User: The target is the Caenorhabditis mitochondrial inner membrane protein Mpv17.

Target sequence: MSFINRILHRYPLPTKMFLAGTIAAGGDIFTQLLEKQSEWNYKRTARFFTLATFFTVPVLNIWHKKVLERIFYKNNMHKTVFLRVFLDQLIFSPLIMAGILMNLRVLEGFSISQSYEKMKKQWFQLYLTSLTFLPAIQFINFYFIPPIYRILLLQFVAFFWNSYLSWKTQKKIEN

Starting minibinder: QKKLKFKKILLILNLIQGIPPGEAVEIVEFEIKLAKKSGMSKEDKKEIEEMKAIVAKYYGYKSYDELKKALN

Predicted starting complex, target first:
Amino acid sequence: MSFINRILHRYPLPTKMFLAGTIAAGGDIFTQLLEKQSEWNYKRTARFFTLATFFTVPVLNIWHKKVLERIFYKNNMHKTVFLRVFLDQLIFSPLIMAGILMNLRVLEGFSISQSYEKMKKQWFQLYLTSLTFLPAIQFINFYFIPPIYRILLLQFVAFFWNSYLSWKTQKKIEN
Amino acid sequence: QKKLKFKKILLILNLIQGIPPGEAVEIVEFEIKLAKKSGMSKEDKKEIEEMKAIVAKYYGYKSYDELKKALN
Repeated sequence: MSFINRILHRYPLPTKMFLAGTIAAGGDIFTQLLEKQSEWNYKRTARFFTLATFFTVPVLNIWHKKVLERIFYKNNMHKTVFLRVFLDQLIFSPLIMAGILMNLRVLEGFSISQSYEKMKKQWFQLYLTSLTFLPAIQFINFYFIPPIYRILLLQFVAFFWNSYLSWKTQKKIEN
Repeated sequence: QKKLKFKKILLILNLIQGIPPGEAVEIVEFEIKLAKKSGMSKEDKKEIEEMKAIVAKYYGYKSYDELKKALN
């Protein structure tokens, strides 16, 4: 308990990075189990871990600190939550989704030009998918989940989102 | 009481997600209310004071009361 608390207080960014990387890796492993692969593709899992740990979380941390933490209406938590969800879904989500796809394809060994073309094919569908349910989940989390458990819902959703992302981006298209 | 120890870990996880200080205070105040309803034991009071200290320290305040005053 005391040791864990010291690490969390002193090293919040490394803790976020490791947690998110683990959840992303778990999501990919879950997807590989559902695909009934005969062998575990650990390189694929490692790519999702690396992406979450070294790209997604650093960028998200900057977004939270420079934008979302500055948005606070002391007497109107509804307005605060709405505006943060709005900025997340309309500004940050499309940008981070494009970045995630670019980095994923580069990690798979494609050139930057090839990665850009592949990113364009999937970017909007992935963004629209997130837009259909993530704002609703954030709304449910704020209004119906006891405040201290809100993190658990977010991590639960993050696991399945990473599983979906793995399924959607790693699916072979033979046309 | 064992729930409050686990809840300290959850509190820290919420803080590192980047919640605003007002939401962090909301979490602590909600847990104080729950602890009062189930009978505030000596262990409950200790754990709640630790939660207050965690939140105050995270946002850079000397005490939880100073954090609450800044939010008013």

All structures and outcomes here are predicted, not measured.

What is the expected binding outcome of Lys5→Glu + Phe30→Trp? Binder Lys5 has no stable contact, while Phe30 rests on target Pro146 and Pro147.

Expert: Probably improved binding, so this candidate becomes the working design. Glu5 hydrogen-bonds to target Asn5, and Trp30 lies against Pro147. Either the added bond or the broader ring could help.

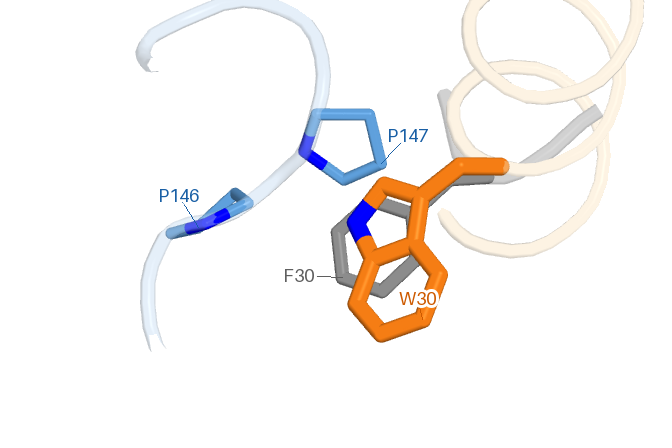
Phe30→Trp beside Pro146 and Pro147, with the old side chain gray, the new one orange and target residues blue. Only one of the repeated predictions is pictured each time, with dashes for its possible hydrogen bonds; a bond that most other predictions lack is treated as absent in the text.

User: Report the expected outcome of Ile9→Met + Pro21→Ala + Glu23→Thr + Ile27→Met. On the target, Ile9 touches Ile4, Pro21 meets Tyr73, Glu23 contacts Met77 and Arg84, and Ile27 covers Pro147 and Ile148.

Expert: Likely impaired relative to the working design. Met9 moves to target Leu8 and Met27 keeps the same partners, but Ala21 and Thr23 hardly reach the target. Their lost packing and the missing salt bridge to Arg84 may be responsible.

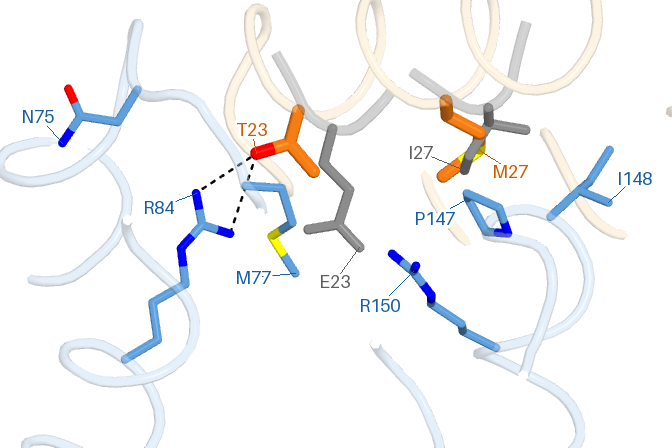
Glu23→Thr and Ile27→Met near target Met77, Arg84, Pro147 and Ile148.

User: Assume Lys7→Leu + Ile12→Leu + Glu31→Ile + Leu71→Arg are introduced. Lys7 and Glu31 flank target Ile148, Ile12 touches Asn5 and Leu8, and Leu71 meets Tyr73 and Lys74. Is binding predicted to drop?

Expert: Yes, it is predicted to drop sharply. The binder cannot be placed reliably, so contacts cannot identify the cause.

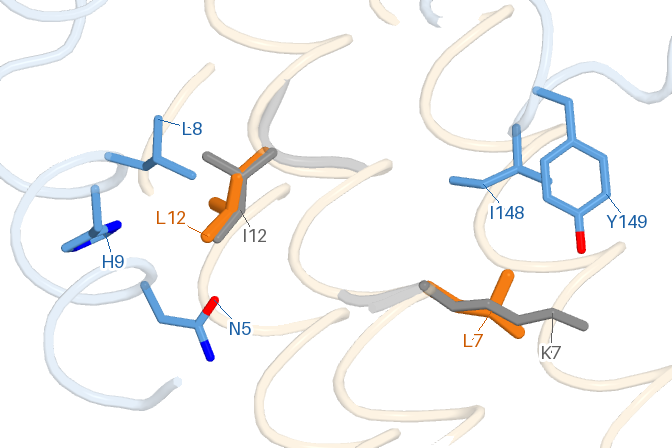
Ile12→Leu and Lys7→Leu with target Asn5, Leu8 and Ile148.

User: Does Lys2→Pro + Lys3→Asp + Ile9→Met + Asn14→Gln enhance predicted affinity? Neither lysine has a lasting contact. Ile9 touches target Ile4, while Asn14 touches Ile151 and hydrogen-bonds to the Ile148 backbone.

Expert: Yes, predicted affinity is enhanced, and all four mutations join the working design. Gln14 bonds to the backbone of both target Pro147 and Ile148, Met9 meets Leu8, and Pro2 and Asp3 remain unengaged. Glutamine's longer reach plausibly helps, though its effect is not isolated.

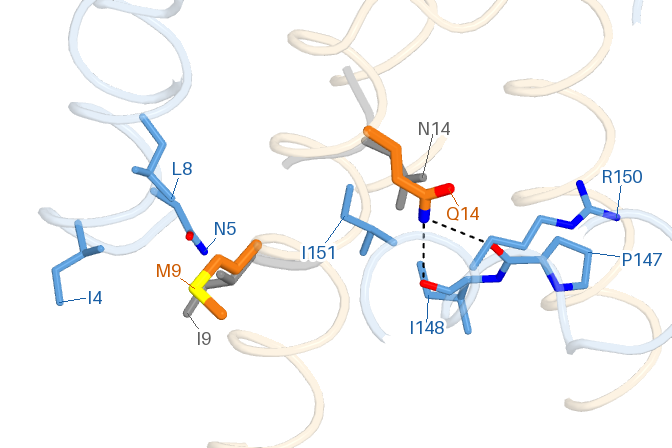
Asn14→Gln and Ile9→Met near target Leu8, Pro147, Ile148 and Ile151.

User: Is Gln14→Asp + Trp30→Glu a gain-of-affinity change? Gln14 makes those backbone bonds, and Trp30 now covers target Pro146 and Pro147.

Expert: No, it greatly reduces predicted affinity. Asp14 still touches target Ile151 but loses the bonds, as expected for a carboxylate with no hydrogen to donate. Glu30 only grazes Pro147, so lost ring packing probably adds to the cost.

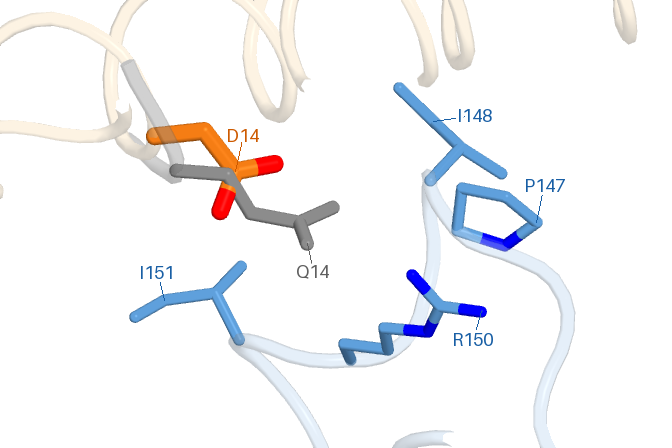
Gln14→Asp beside target Pro147, Ile148 and Ile151.

User: What is the expected outcome of Glu23→Ile? Glu23 currently forms a salt bridge with target Arg150.

Expert: Probably about unchanged binding, so Glu23 stays. Ile23 settles against target Met77 and Val81, and that hydrophobic contact may offset the lost charge pair.

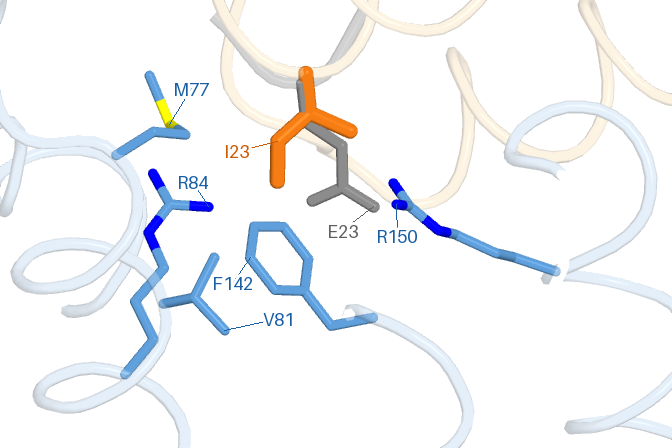
Glu23→Ile among target Met77, Val81 and Arg150.

User: Report the expected outcome of Ile16→Ala. Binder Ile16 contacts target Pro12, Thr15 and Lys16, with a backbone hydrogen bond to that lysine.

Expert: Likely improved, and Ala16 enters the working design. It still touches target Pro12 and Thr15, while binder Gln17 and Ile54 gain backbone bonds to target Lys16 and His9, respectively. A smaller side chain may let its neighbors seat better.

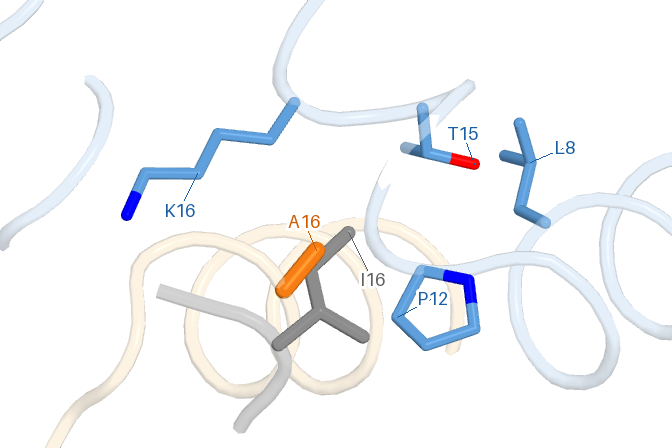
Ile16→Ala facing target Pro12, Thr15 and Lys16.

User: Assume Leu13→Met + Glu23→Met + Ile27→Leu + Leu71→Gln are introduced. Leu13 only skims the target, Glu23 now touches its Met77, Ile27 its Pro147 and Ile148, and Leu71 its Phe72. Is binding predicted to drop?

Expert: Yes, it is predicted to drop. Met13 reaches target Leu8 and Ile151, Met23 reaches Phe72, Arg84 and Phe142, and Leu27 keeps the same partners. However, Gln71 leaves target Phe72 and binder Ala16 loses its packing, which may outweigh the gains.

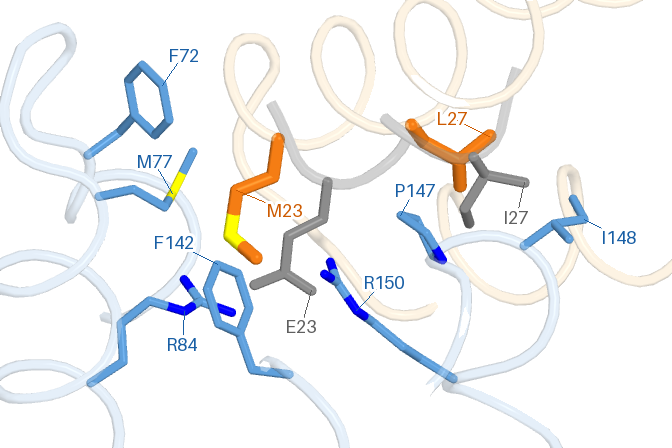
Glu23→Met and Ile27→Leu near target Phe72, Arg84, Phe142 and Pro147.

User: Does Glu5→Val + Ala16→Pro + Ala70→Phe + Leu71→Ala enhance predicted affinity? Glu5 bonds to target Ser2 and Asn5, Ala16 touches Pro12 and Thr15, Ala70 brushes Lys74, and Leu71 meets Phe72.

Expert: No, predicted affinity is greatly diminished, and the binder shifts position. Val5, Phe70 and Ala71 hold no stable contacts, and Pro16 makes only faint ones. Valine cannot replace glutamate's side-chain bonds, and proline may distort the first helix.

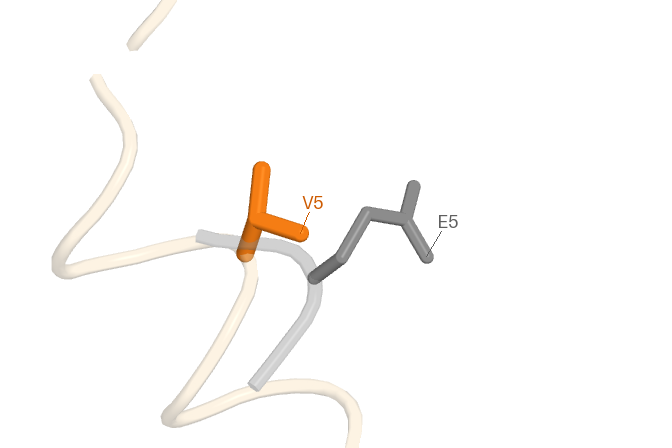
Glu5→Val, with the old binder overlaid on the new pose.

User: Is Phe6→Tyr + Ala16→Val + Lys57→Arg + Ala70→Glu a gain-of-affinity change? Phe6 rests on target Leu152 and Lys57 on His9, with both alanines as just described.

Expert: No, it reduces predicted affinity. Tyr6 largely loses target Leu152, although Val16 adds Lys16, Arg57 keeps His9, and the Glu70 backbone bonds to Lys74. A hydroxyl may suit the greasy patch poorly, or valine may restore unhelpful bulk.

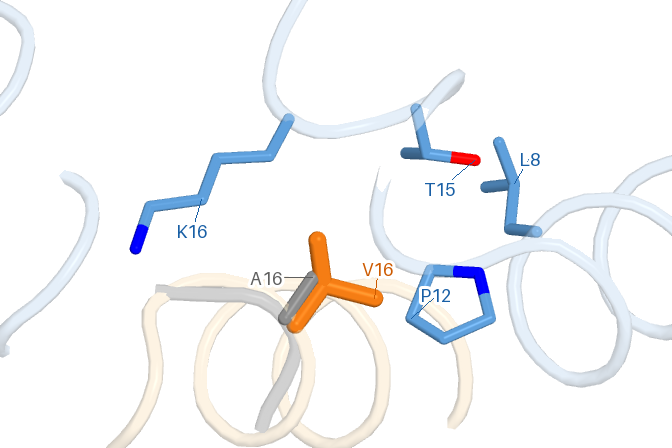
Ala16→Val facing target Pro12, Thr15 and Lys16.

User: What is the expected outcome of Phe6→Leu + Gln14→Gly + Ile19→Leu + Glu26→Leu? Phe6 touches target Leu152, Gln14 bonds to the target backbone, Ile19 has no regular partner, and Glu26 meets Pro147 and pairs with Arg150.

Expert: Probably much diminished binding. No dependable bound arrangement emerges, so blaming the missing amide or charge is only an inference.

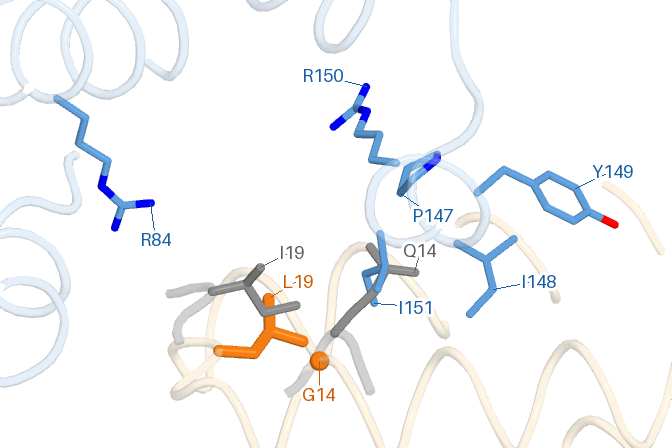
Gln14→Gly and Ile19→Leu with target Arg84, Pro147 and Ile148.

User: Report the expected outcome of Leu10→Ile. Leu10, in the first helix, nestles among target Ile148, Tyr149, Ile151 and Leu152.

Expert: Likely severely impaired. Ile10 loses target Ile151 while keeping the others, and binder Glu5 loses contacts with Met1 and Ser2. Moving the branch nearer the backbone seems to spoil a close fit, despite equal size.

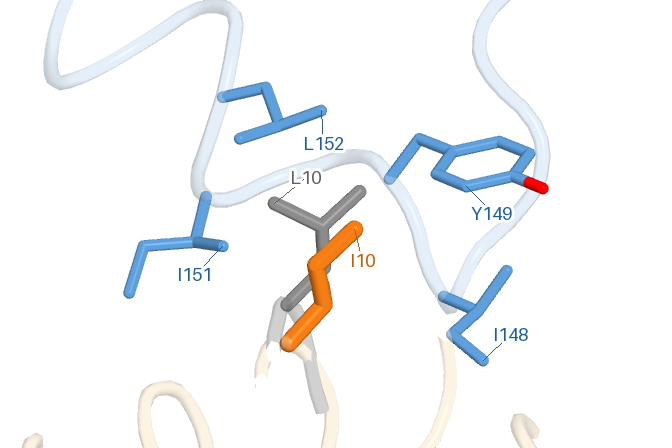
Leu10→Ile among target Ile148, Tyr149, Ile151 and Leu152.

User: Assume Glu23→Thr + Glu26→Gln are introduced. Glu23 touches target Met77, while Glu26 lies on Pro147 and salt-bridges to Arg150. Is binding predicted to drop?

Expert: Yes, a steep drop is predicted. Thr23 has no lasting contact, and Gln26 merely brushes target Met77 and Pro147. Since binder position 23 tolerates isoleucine, the lost salt bridge at 26 is the likelier cause, though threonine may contribute.

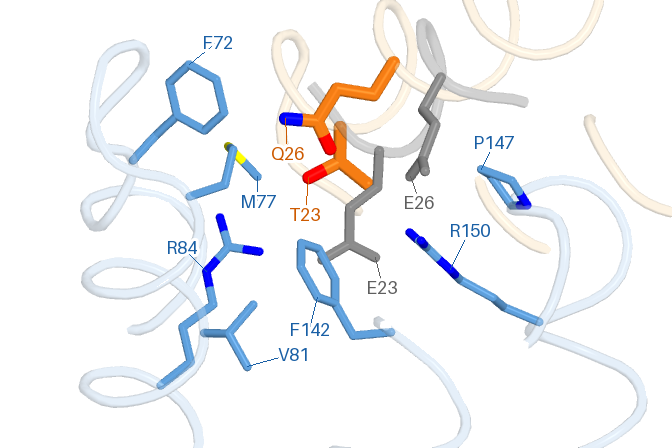
Glu26→Gln and Glu23→Thr near target Met77, Pro147 and Arg150.

User: Does Pro20→Met + Gly22→Ala enhance predicted affinity? Pro20, in a loop, touches target Phe72 and Arg84, while Gly22 has no stable partner.

Expert: No, predicted affinity is comparable, and the working design stays. Met20 grazes target Arg84 and Ala22 grazes Met77. The contacts do not explain why losing the proline's packing costs so little.

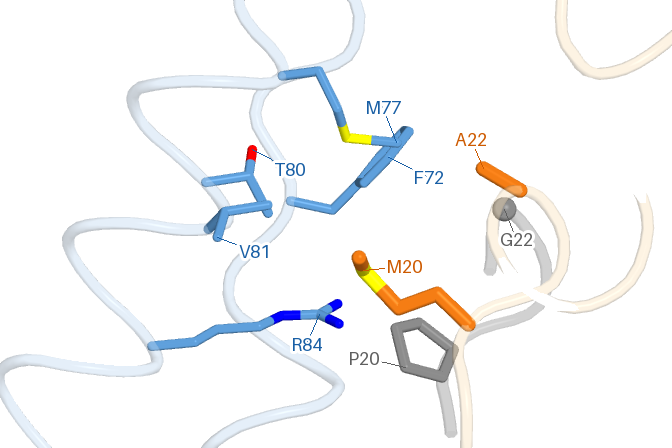
Pro20→Met and Gly22→Ala near target Phe72, Met77 and Arg84.

User: Is Leu11→Met + Glu50→Tyr + Ile54→Met + Asn72→His a gain-of-affinity change? Leu11 skims target Ile148, Asn72 skims Lys74, and Glu50 is unengaged. Ile54 touches target Met1 and bonds through its backbone to His9.

Expert: No, it greatly reduces predicted affinity. Tyr50 meets target Met1, the His72 backbone bonds to Lys74, and Met11 changes little. Met54 nearly disengages and binder Glu5 loses target Ser2, suggesting a disturbed fit at the target's N-terminus.

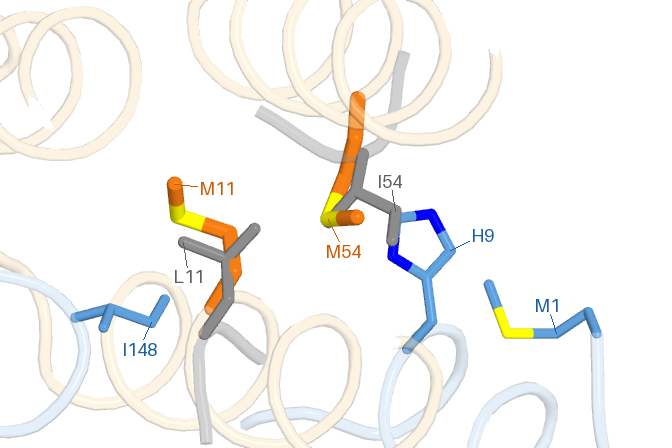
Ile54→Met and Leu11→Met near target Met1, His9 and Ile148.

User: Which design is best overall, and what does this target want?

Expert: The best carries Lys2→Pro + Lys3→Asp + Lys5→Glu + Ile9→Met + Asn14→Gln + Ile16→Ala + Phe30→Trp. It is predicted to bind far better than the start, with a confidently modelled interface.

Final sequence: QPDLEFKKMLLILQLAQGIPPGEAVEIVEWEIKLAKKSGMSKEDKKEIEEMKAIVAKYYGYKSYDELKKALN

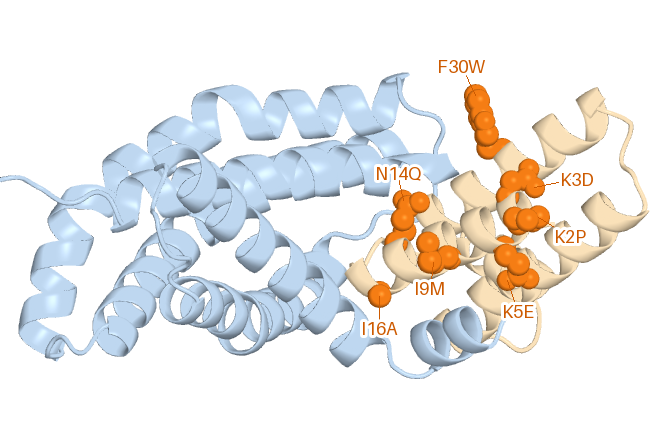
The final complex, with the target pale blue, the binder pale orange and mutated side chains as orange spheres.

The predictions favor a binder that grips the target's largely hydrophobic Pro147 to Leu152 stretch. In the binder's first helix, that means leucine at 10, a hydrogen-bond-donating glutamine at 14 and probably phenylalanine at 6. The second helix supplies Ile27 and Trp30 for packing, and Glu26 to pair with target Arg150. Toward the target's N-terminus, the predictions favor a hydrogen-bonding glutamate at binder position 5 and a small alanine at 16.

They disfavor isoleucine at 10 or 16, the clearest lessons because single mutations show them. Combined mutations also caution against aspartate or glycine at 14, proline or valine at 16, a neutral residue at 26, glutamate at 30, and replacing binder Ile54 or Leu71. Positions 20, 22 and 23 tolerate some change, but extra contacts alone do not ensure better predicted binding.